Q: What chemical problem does this site pose?

A: The target, a bacterial phosphoglycerate mutase/fructose-2,6-bisphosphatase, mixes greasy side chains with polar loops and charges of both signs. A binder must cover the greasy parts while replacing the hydrogen bonds that buried polar groups would otherwise make with water. All structures and binding outcomes here come from computation, not experiment.

Q: The target sequence is: MVLLIRHGQTPTTGQVLPGQTPGLHLSDKGEEQAREVAQRLAEVPITAVYSSPMERAQETAAPTVSAHGLELTVEPGLIECDFGEWTGRKLTELNALEEWKAVQKTPSTFRFPGGESFVEMQDRMVEAIGNIAQQHPGEIVAAFSHADTIKAAVAHFVGTPLDSFQRIFIDTASISAVEFTGKSSGVSSHMLLTNSRTGSLGYLRDKLPKAPQP

The starting design, a 64-residue minibinder and the current lead, is: SNEEEAKEYAKEFGATKIYPFSEFHYVLANDKGALAVIFRGNRVELYKGTEKEALSIVGNQLFQ

The predicted pose of the binder on its target:
Amino acid sequence: MVLLIRHGQTPTTGQVLPGQTPGLHLSDKGEEQAREVAQRLAEVPITAVYSSPMERAQETAAPTVSAHGLELTVEPGLIECDFGEWTGRKLTELNALEEWKAVQKTPSTFRFPGGESFVEMQDRMVEAIGNIAQQHPGEIVAAFSHADTIKAAVAHFVGTPLDSFQRIFIDTASISAVEFTGKSSGVSSHMLLTNSRTGSLGYLRDKLPKAPQP
Amino acid sequence: SNEEEAKEYAKEFGATKIYPFSEFHYVLANDKGALAVIFRGNRVELYKGTEKEALSIVGNQLFQ
Repeated sequence: MVLLIRHGQTPTTGQVLPGQTPGLHLSDKGEEQAREVAQRLAEVPITAVYSSPMERAQETAAPTVSAHGLELTVEPGLIECDFGEWTGRKLTELNALEEWKAVQKTPSTFRFPGGESFVEMQDRMVEAIGNIAQQHPGEIVAAFSHADTIKAAVAHFVGTPLDSFQRIFIDTASISAVEFTGKSSGVSSHMLLTNSRTGSLGYLRDKLPKAPQP
Repeated sequence: SNEEEAKEYAKEFGATKIYPFSEFHYVLANDKGALAVIFRGNRVELYKGTEKEALSIVGNQLFQ
């Protein structure tokens, strides 16, 4: 099982598309959200923690890493979408572009100039999650990432077209869960939880390979 | 639709600018302030403030 956690809130300055720009850290509220994530995960038998290389994702993971006595593994495949030349531009300027309609309605056809396509971003995120799952058979692991990467992953695992991926809500500090079940004939996956913000997660223990419990 | 409902909020707010960031995320602005509108199924979240504040709310939720 791979838990997908979106990083906590950041102080938004300049009202720009931040992308992969370094130096964006959690706000005070984002740090509180990171501690709340660790509290919700305290009853979950997590055996490994992976994070996007971005500071805001690693900072969100830190209280969980500490609470479980684990080490953080940086996984490049979990990084935010590469927005290319749109990185650092004002949201209001980008919203005025005709290309903004493609981003909203037909993301499967869109490539950021000098950056990734949404298809490439989805494929690498799914591959990273799949590789993590293969290294941890029968275990629960945490992967800290971003809104678009988690939405694209959820879309893939439930079989929703990429053009509809923005219909999936992934809030800051939310927890989603994908379970992998595999035999020699192939690996299957299904979403157990999407965009969970509150409540106990102790029941995830019952999804370990031996016998699911109510 | 959410677009139609956002236009109604824009009329009520007296918006002179409408920023449709997604099917669910809108920023409505005038010379006095702004309204971030977030559609969540049968709920609507409304955040009144400056244009900078409304853009920050949508930017934080949608683009990080």

What happens with histidine in place of the binder's Leu55?

A: It is predicted to weaken binding greatly. Leu55, in the second helix, lies against the target's Gln15 and Thr92. Histidine keeps only Thr92, suggesting that its flat, polar ring fits this space less well.

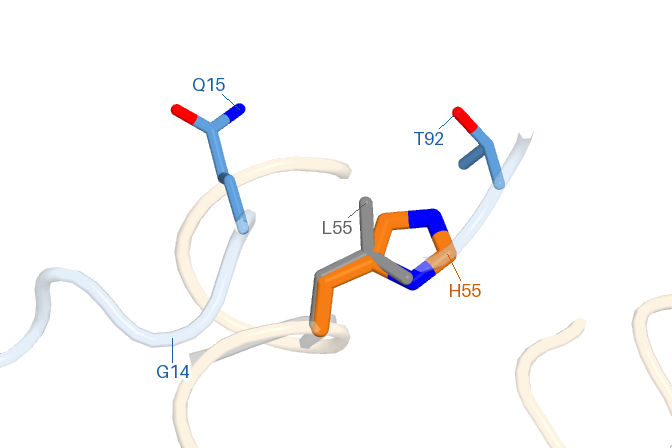
Histidine in place of Leu55 near the target's Gln15 and Thr92, with the old side chain gray, the new one orange and target residues blue. Only one of the repeated predictions is pictured each time, with dashes for its possible hydrogen bonds; the discussion ignores those that don't recur across predictions.

Q: And glycine in place of the binder's Phe24?

A: That candidate is a poorer predicted binder. The phenylalanine reaches from a loop to the target's Arg167 and Phe169, both good partners for an aromatic ring. Glycine has no side chain and makes no lasting contact.

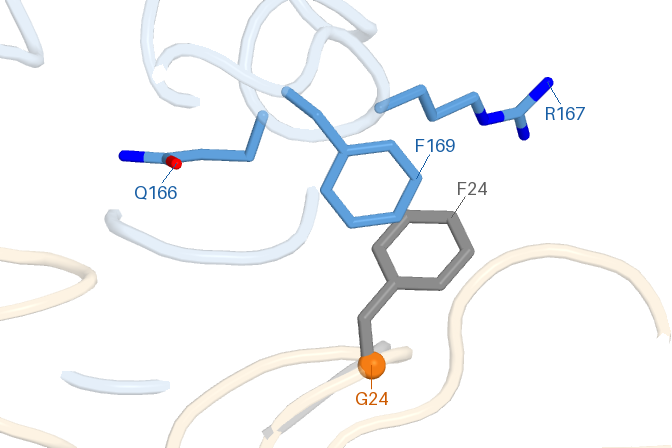
Glycine in place of Phe24, near the target's Arg167 and Phe169.

Q: What about arginine in place of the binder's Ser22, with leucine in place of Phe63?

A: Predicted binding weakens sharply. Ser22, in the first strand, only grazes the target's Gln104, while Phe63, in the terminal loop, rests on the target's hydrophobic Leu17, Leu91 and Trp100. The candidate cannot be placed reliably, so its new contacts are unknown, and neither replacement can be singled out.

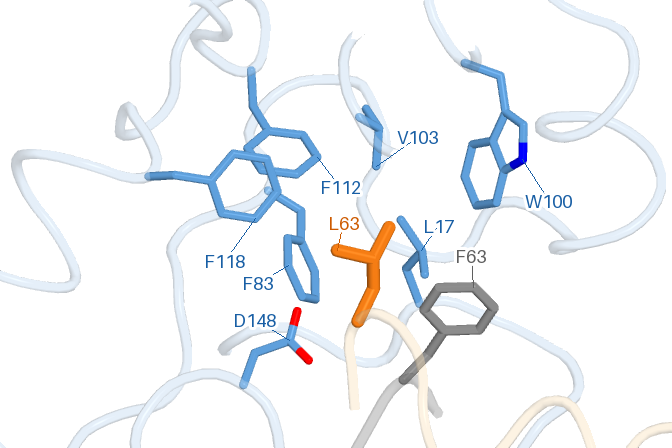
Leucine in place of Phe63, near the target's Leu17, Phe83 and Trp100.

Q: Suppose the binder has tyrosine in place of Leu62 and valine in place of Phe63?

A: It is a much poorer predicted binder, with no dependable bound arrangement. Leu62, in the second helix, only brushes the target's Ala147, Asp148, Lys151 and Gln166. Tyrosine might crowd them, or valine might be too short for the hydrophobic patch, but both are guesses.

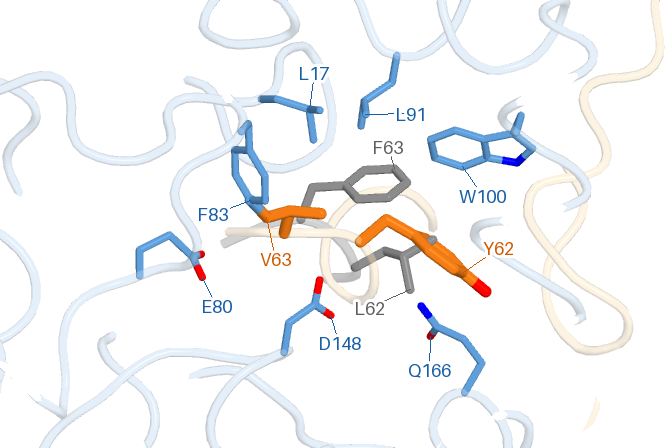
Tyrosine in place of Leu62 and valine in place of Phe63, near the target's Leu17, Trp100 and Asp148.

Q: How does leucine in place of the binder's Arg40 fare?

A: It is predicted to weaken binding. Arg40, in the third strand, touches the target's Phe169 and forms a salt bridge with Asp171, despite the nearby positive Arg197. Leucine keeps the Phe169 contact but cannot pair with a charge, a likely cost. The binder's His25 also loses touch with Phe169.

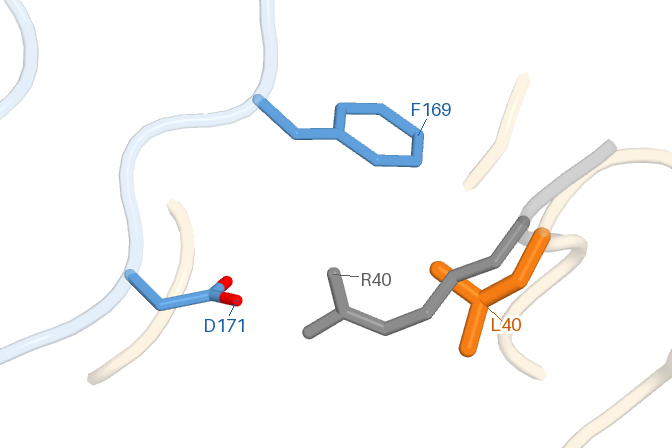
Leucine in place of Arg40, near the target's Phe169 and Asp171.

Q: What of methionine in place of the binder's Phe21, with arginine in place of Glu51?

A: The pair gives a poorer predicted binder. Phe21, in the first strand, sits against the target's Leu91, Asn95 and Trp100, and its backbone hydrogen-bonds to Trp100 and Gln104. Methionine keeps the packing but loses the Trp100 bond. In the second helix, Glu51 skims the target's Thr92, and arginine finds no stable partner. A rigid ring may hold the strand better, though either replacement could be responsible.

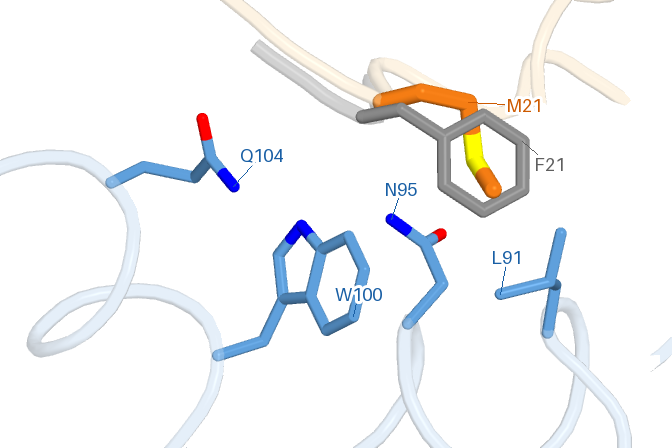
Methionine in place of Phe21, near the target's Leu91, Asn95, Trp100 and Gln104.

Q: And isoleucine in place of the binder's Ser56, with arginine in place of Phe63?

A: These are predicted to weaken binding severely, and the candidate's position is uncertain. Ser56, in the second helix, touches the target's Thr12 and hydrogen-bonds to Gln15. Isoleucine's side chain cannot make that bond, and arginine would bring charge to a greasy patch. Either could hurt.

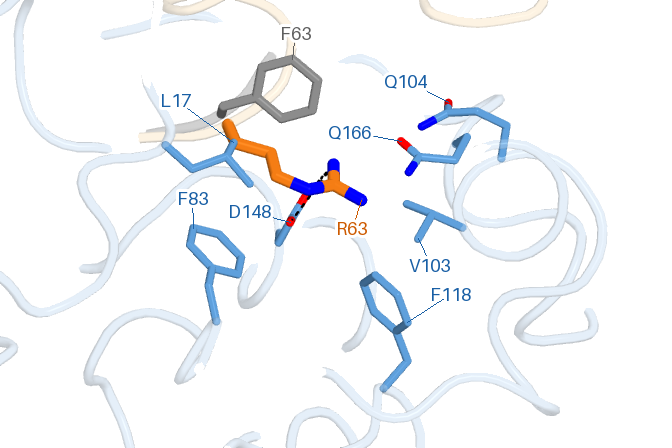
Arginine in place of Phe63, near the target's Leu17, Phe83 and Asp148.

Q: What follows from glycine in place of the binder's Glu23 and lysine in place of Leu55?

A: The result is a far poorer predicted binder, without a trustworthy placement. Glycine removes the loop carboxylate that pairs with the target's Arg167, while lysine puts a charge where leucine meets Gln15 and Thr92. Their separate effects are unknown.

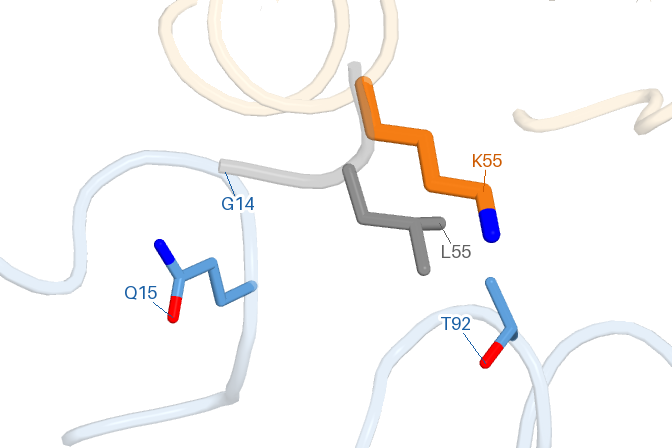
Lysine in place of Leu55, near the target's Gln15 and Thr92.

Q: How about valine in place of the binder's Arg40?

A: Predicted binding weakens. Like leucine, valine touches the target's Phe169 but gives up the Asp171 salt bridge. Hydrophobic contact apparently does not compensate for that pairing.

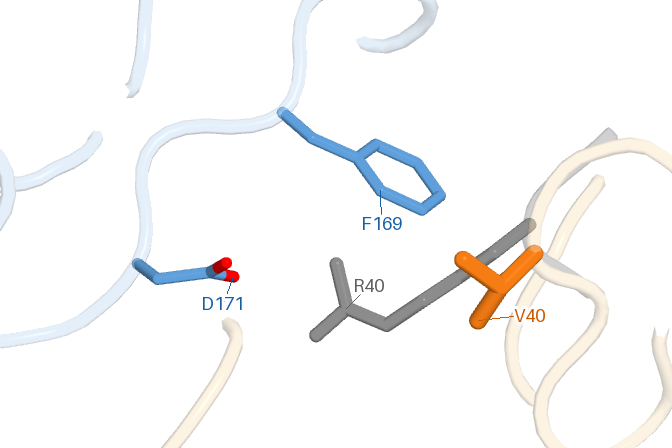
Valine in place of Arg40, near the target's Phe169 and Asp171.

Q: And aspartate in place of the binder's Ser56?

A: It is predicted to strengthen binding, and this candidate becomes the current lead. Serine touches the target's Thr12 and hydrogen-bonds to Gln15, whereas aspartate touches and hydrogen-bonds to both. Its carboxylate reaches farther and offers an additional oxygen, which probably suits this polar loop.

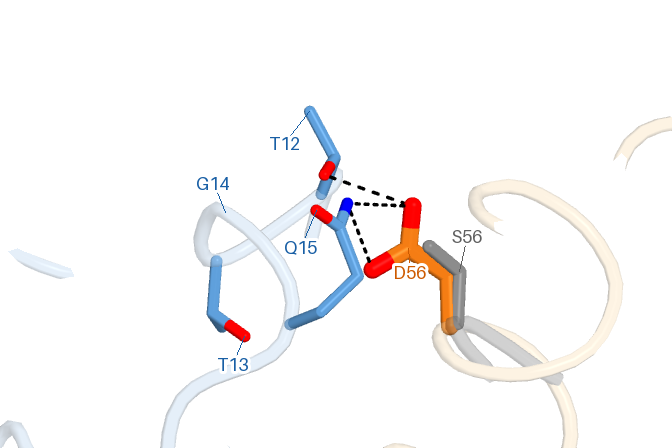
Aspartate in place of Ser56, near the target's Thr12 and Gln15.

Q: With Asp56 carried forward, what does arginine in place of the binder's Lys52 do?

A: It makes a poorer predicted binder. Lys52, in the second helix, lies against the target's Gln15. Arginine keeps the charge and that contact, and also reaches Thr12, so the contacts do not explain the decline.

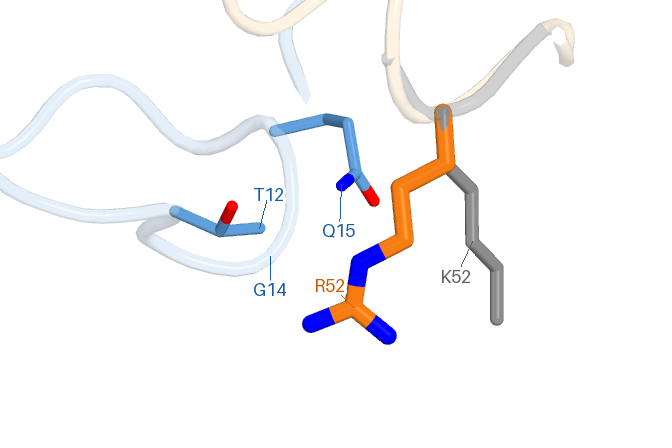
Arginine in place of Lys52, near the target's Thr12 and Gln15.

Q: What about glutamine in place of the binder's Phe24, with aspartate in place of Asn60?

A: Together they are predicted to weaken binding substantially. Glutamine retains the target's Phe169 but loses Arg167. Asn60, in the second helix, touches the target's Gln9 and hydrogen-bonds to Thr10, including its backbone. Aspartate keeps only the backbone's bond to the target's Arg6, perhaps because it lacks asparagine's amide donor. The binder's Asp56 and Gln61 also lose contacts, and the blame cannot be divided between the replacements.

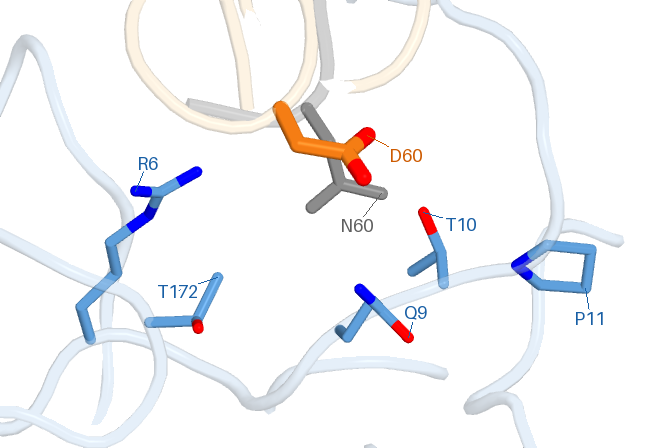
Aspartate in place of Asn60, near the target's Arg6, Gln9 and Thr10.

Q: And alanine in place of the binder's Gln61, with leucine in place of Phe63?

A: This candidate is a better predicted binder and becomes the current lead. Position 61, in the second helix, hydrogen-bonds to the target's Arg6 through its backbone, which alanine preserves. Leucine covers Leu17, Leu91 and Trp100 as phenylalanine does. Unchanged partners leave the gain unexplained, and neither replacement earns the credit alone. Leu63 is evidently tolerated, which casts suspicion on Arg22 in the earlier pairing, although the surrounding sequence differs.

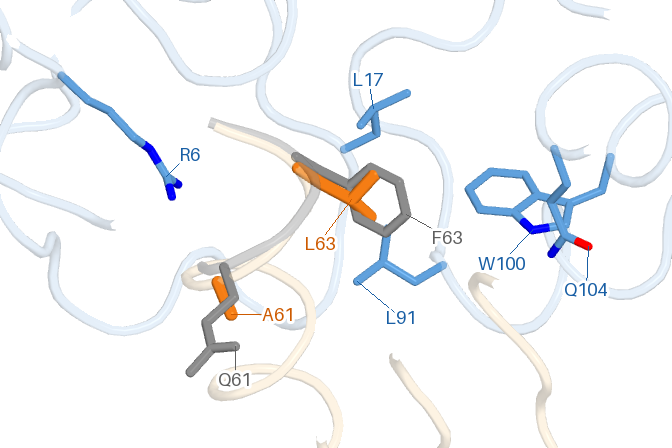
Alanine in place of Gln61 and leucine in place of Phe63, near the target's Arg6, Leu17, Leu91 and Trp100.

Q: Keeping Asp56, Ala61 and Leu63, how does methionine in place of the binder's Leu55 fare?

A: Binding is predicted to weaken. Methionine still meets the target's Gln15 and Thr92, but the binder's Asp56 stops packing against Gln15. Considering histidine too, leucine's compact, branched shape may matter as well as its greasiness.

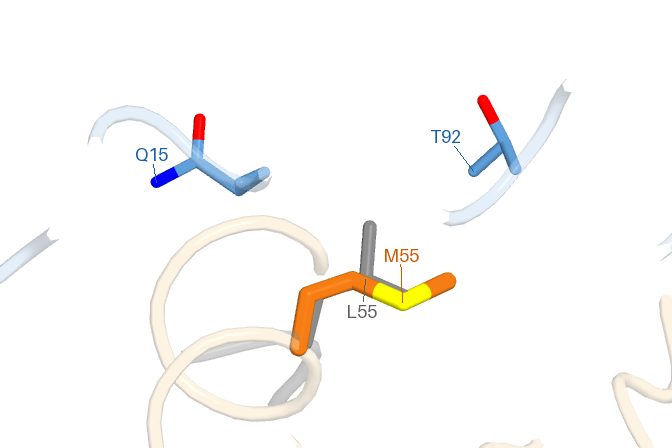
Methionine in place of Leu55, near the target's Gln15 and Thr92.

Q: What happens with glutamine in place of the binder's Glu23 and threonine in place of Arg40?

A: Predicted binding becomes much weaker. Glutamine scarcely reaches the target's Arg167, and threonine touches Phe169 without pairing with Asp171, so both salt bridges disappear. The binder's Tyr19, Leu55 and Asp56 lose contacts, while its Asn60 and Gln64 pick up the target's Thr13. The lost charge pairs may let the binder shift.

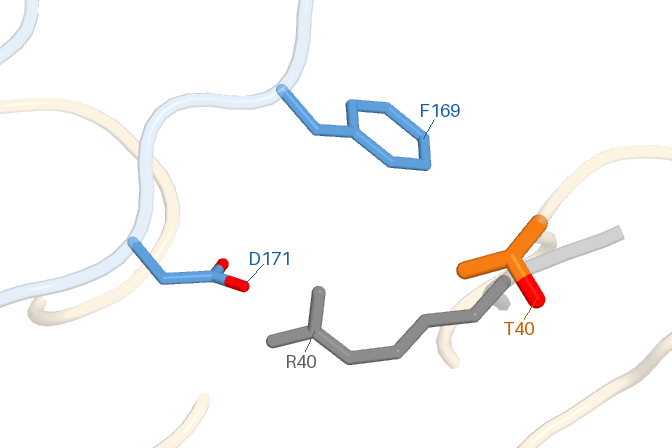
Threonine in place of Arg40, near the target's Phe169 and Asp171.

Q: And arginine in place of both the binder's Tyr19 and Phe39?

A: The candidate is a poorer predicted binder. Tyr19, in the first strand, spans the target's Thr92 and Asn95, while arginine keeps only Thr92. Position 39, in the third strand, makes marginal contact with the target's Phe169 either way. The binder's Asn60 gains a hydrogen bond to Thr10, but losing either ring may outweigh it.

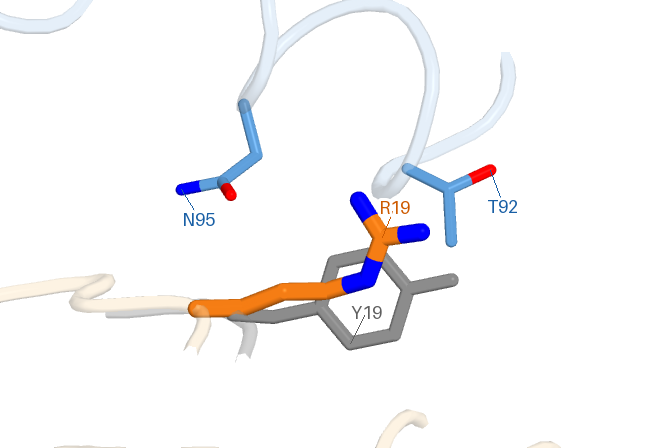
Arginine in place of Tyr19, near the target's Thr92 and Asn95.

Q: Which design is best overall?

A: The one carrying Asp56, Ala61 and Leu63 is a far better predicted binder than the start, with a confidently modelled interface. Its sequence is: SNEEEAKEYAKEFGATKIYPFSEFHYVLANDKGALAVIFRGNRVELYKGTEKEALDIVGNALLQ

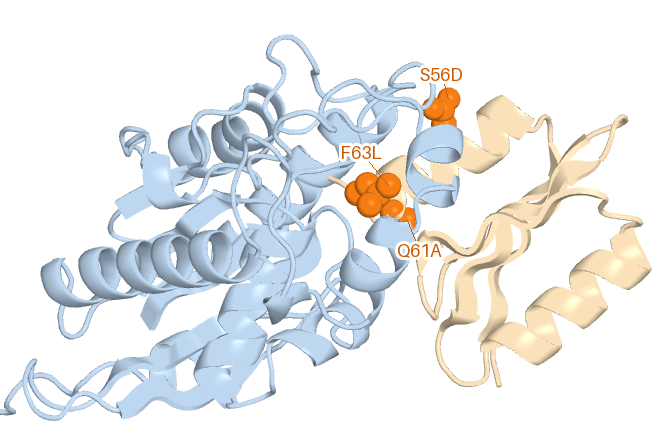
The whole final complex, with the target pale blue, the binder pale orange and side chains that differ from the start as orange spheres.

Q: What does this target want from a binder?

A: The predictions favor aspartate at binder position 56 for the target's Thr12 and Gln15, with Leu55 and Lys52 alongside. They favor an aromatic ring at 24 against Arg167 and Phe169, arginine at 40 for Asp171 and, less certainly, glutamate at 23 for Arg167.

The hydrophobic patch around the target's Leu91 and Trp100 takes the binder's Phe21 and Leu63, with Tyr19 nearby. The binder's Asn60 and Gln64 hydrogen-bond to the target's Arg6 and Thr10, while its Pro20 and Ala61 contribute backbone bonds. Evidence here comes from paired replacements or modelled contacts alone.

The predictions argue against removing the ring at 24, neutralizing 40, putting arginine at 52 or exchanging Leu55, even for methionine. More tentatively, they disfavor arginine at 22 or 63, valine at 63 and aspartate at 60.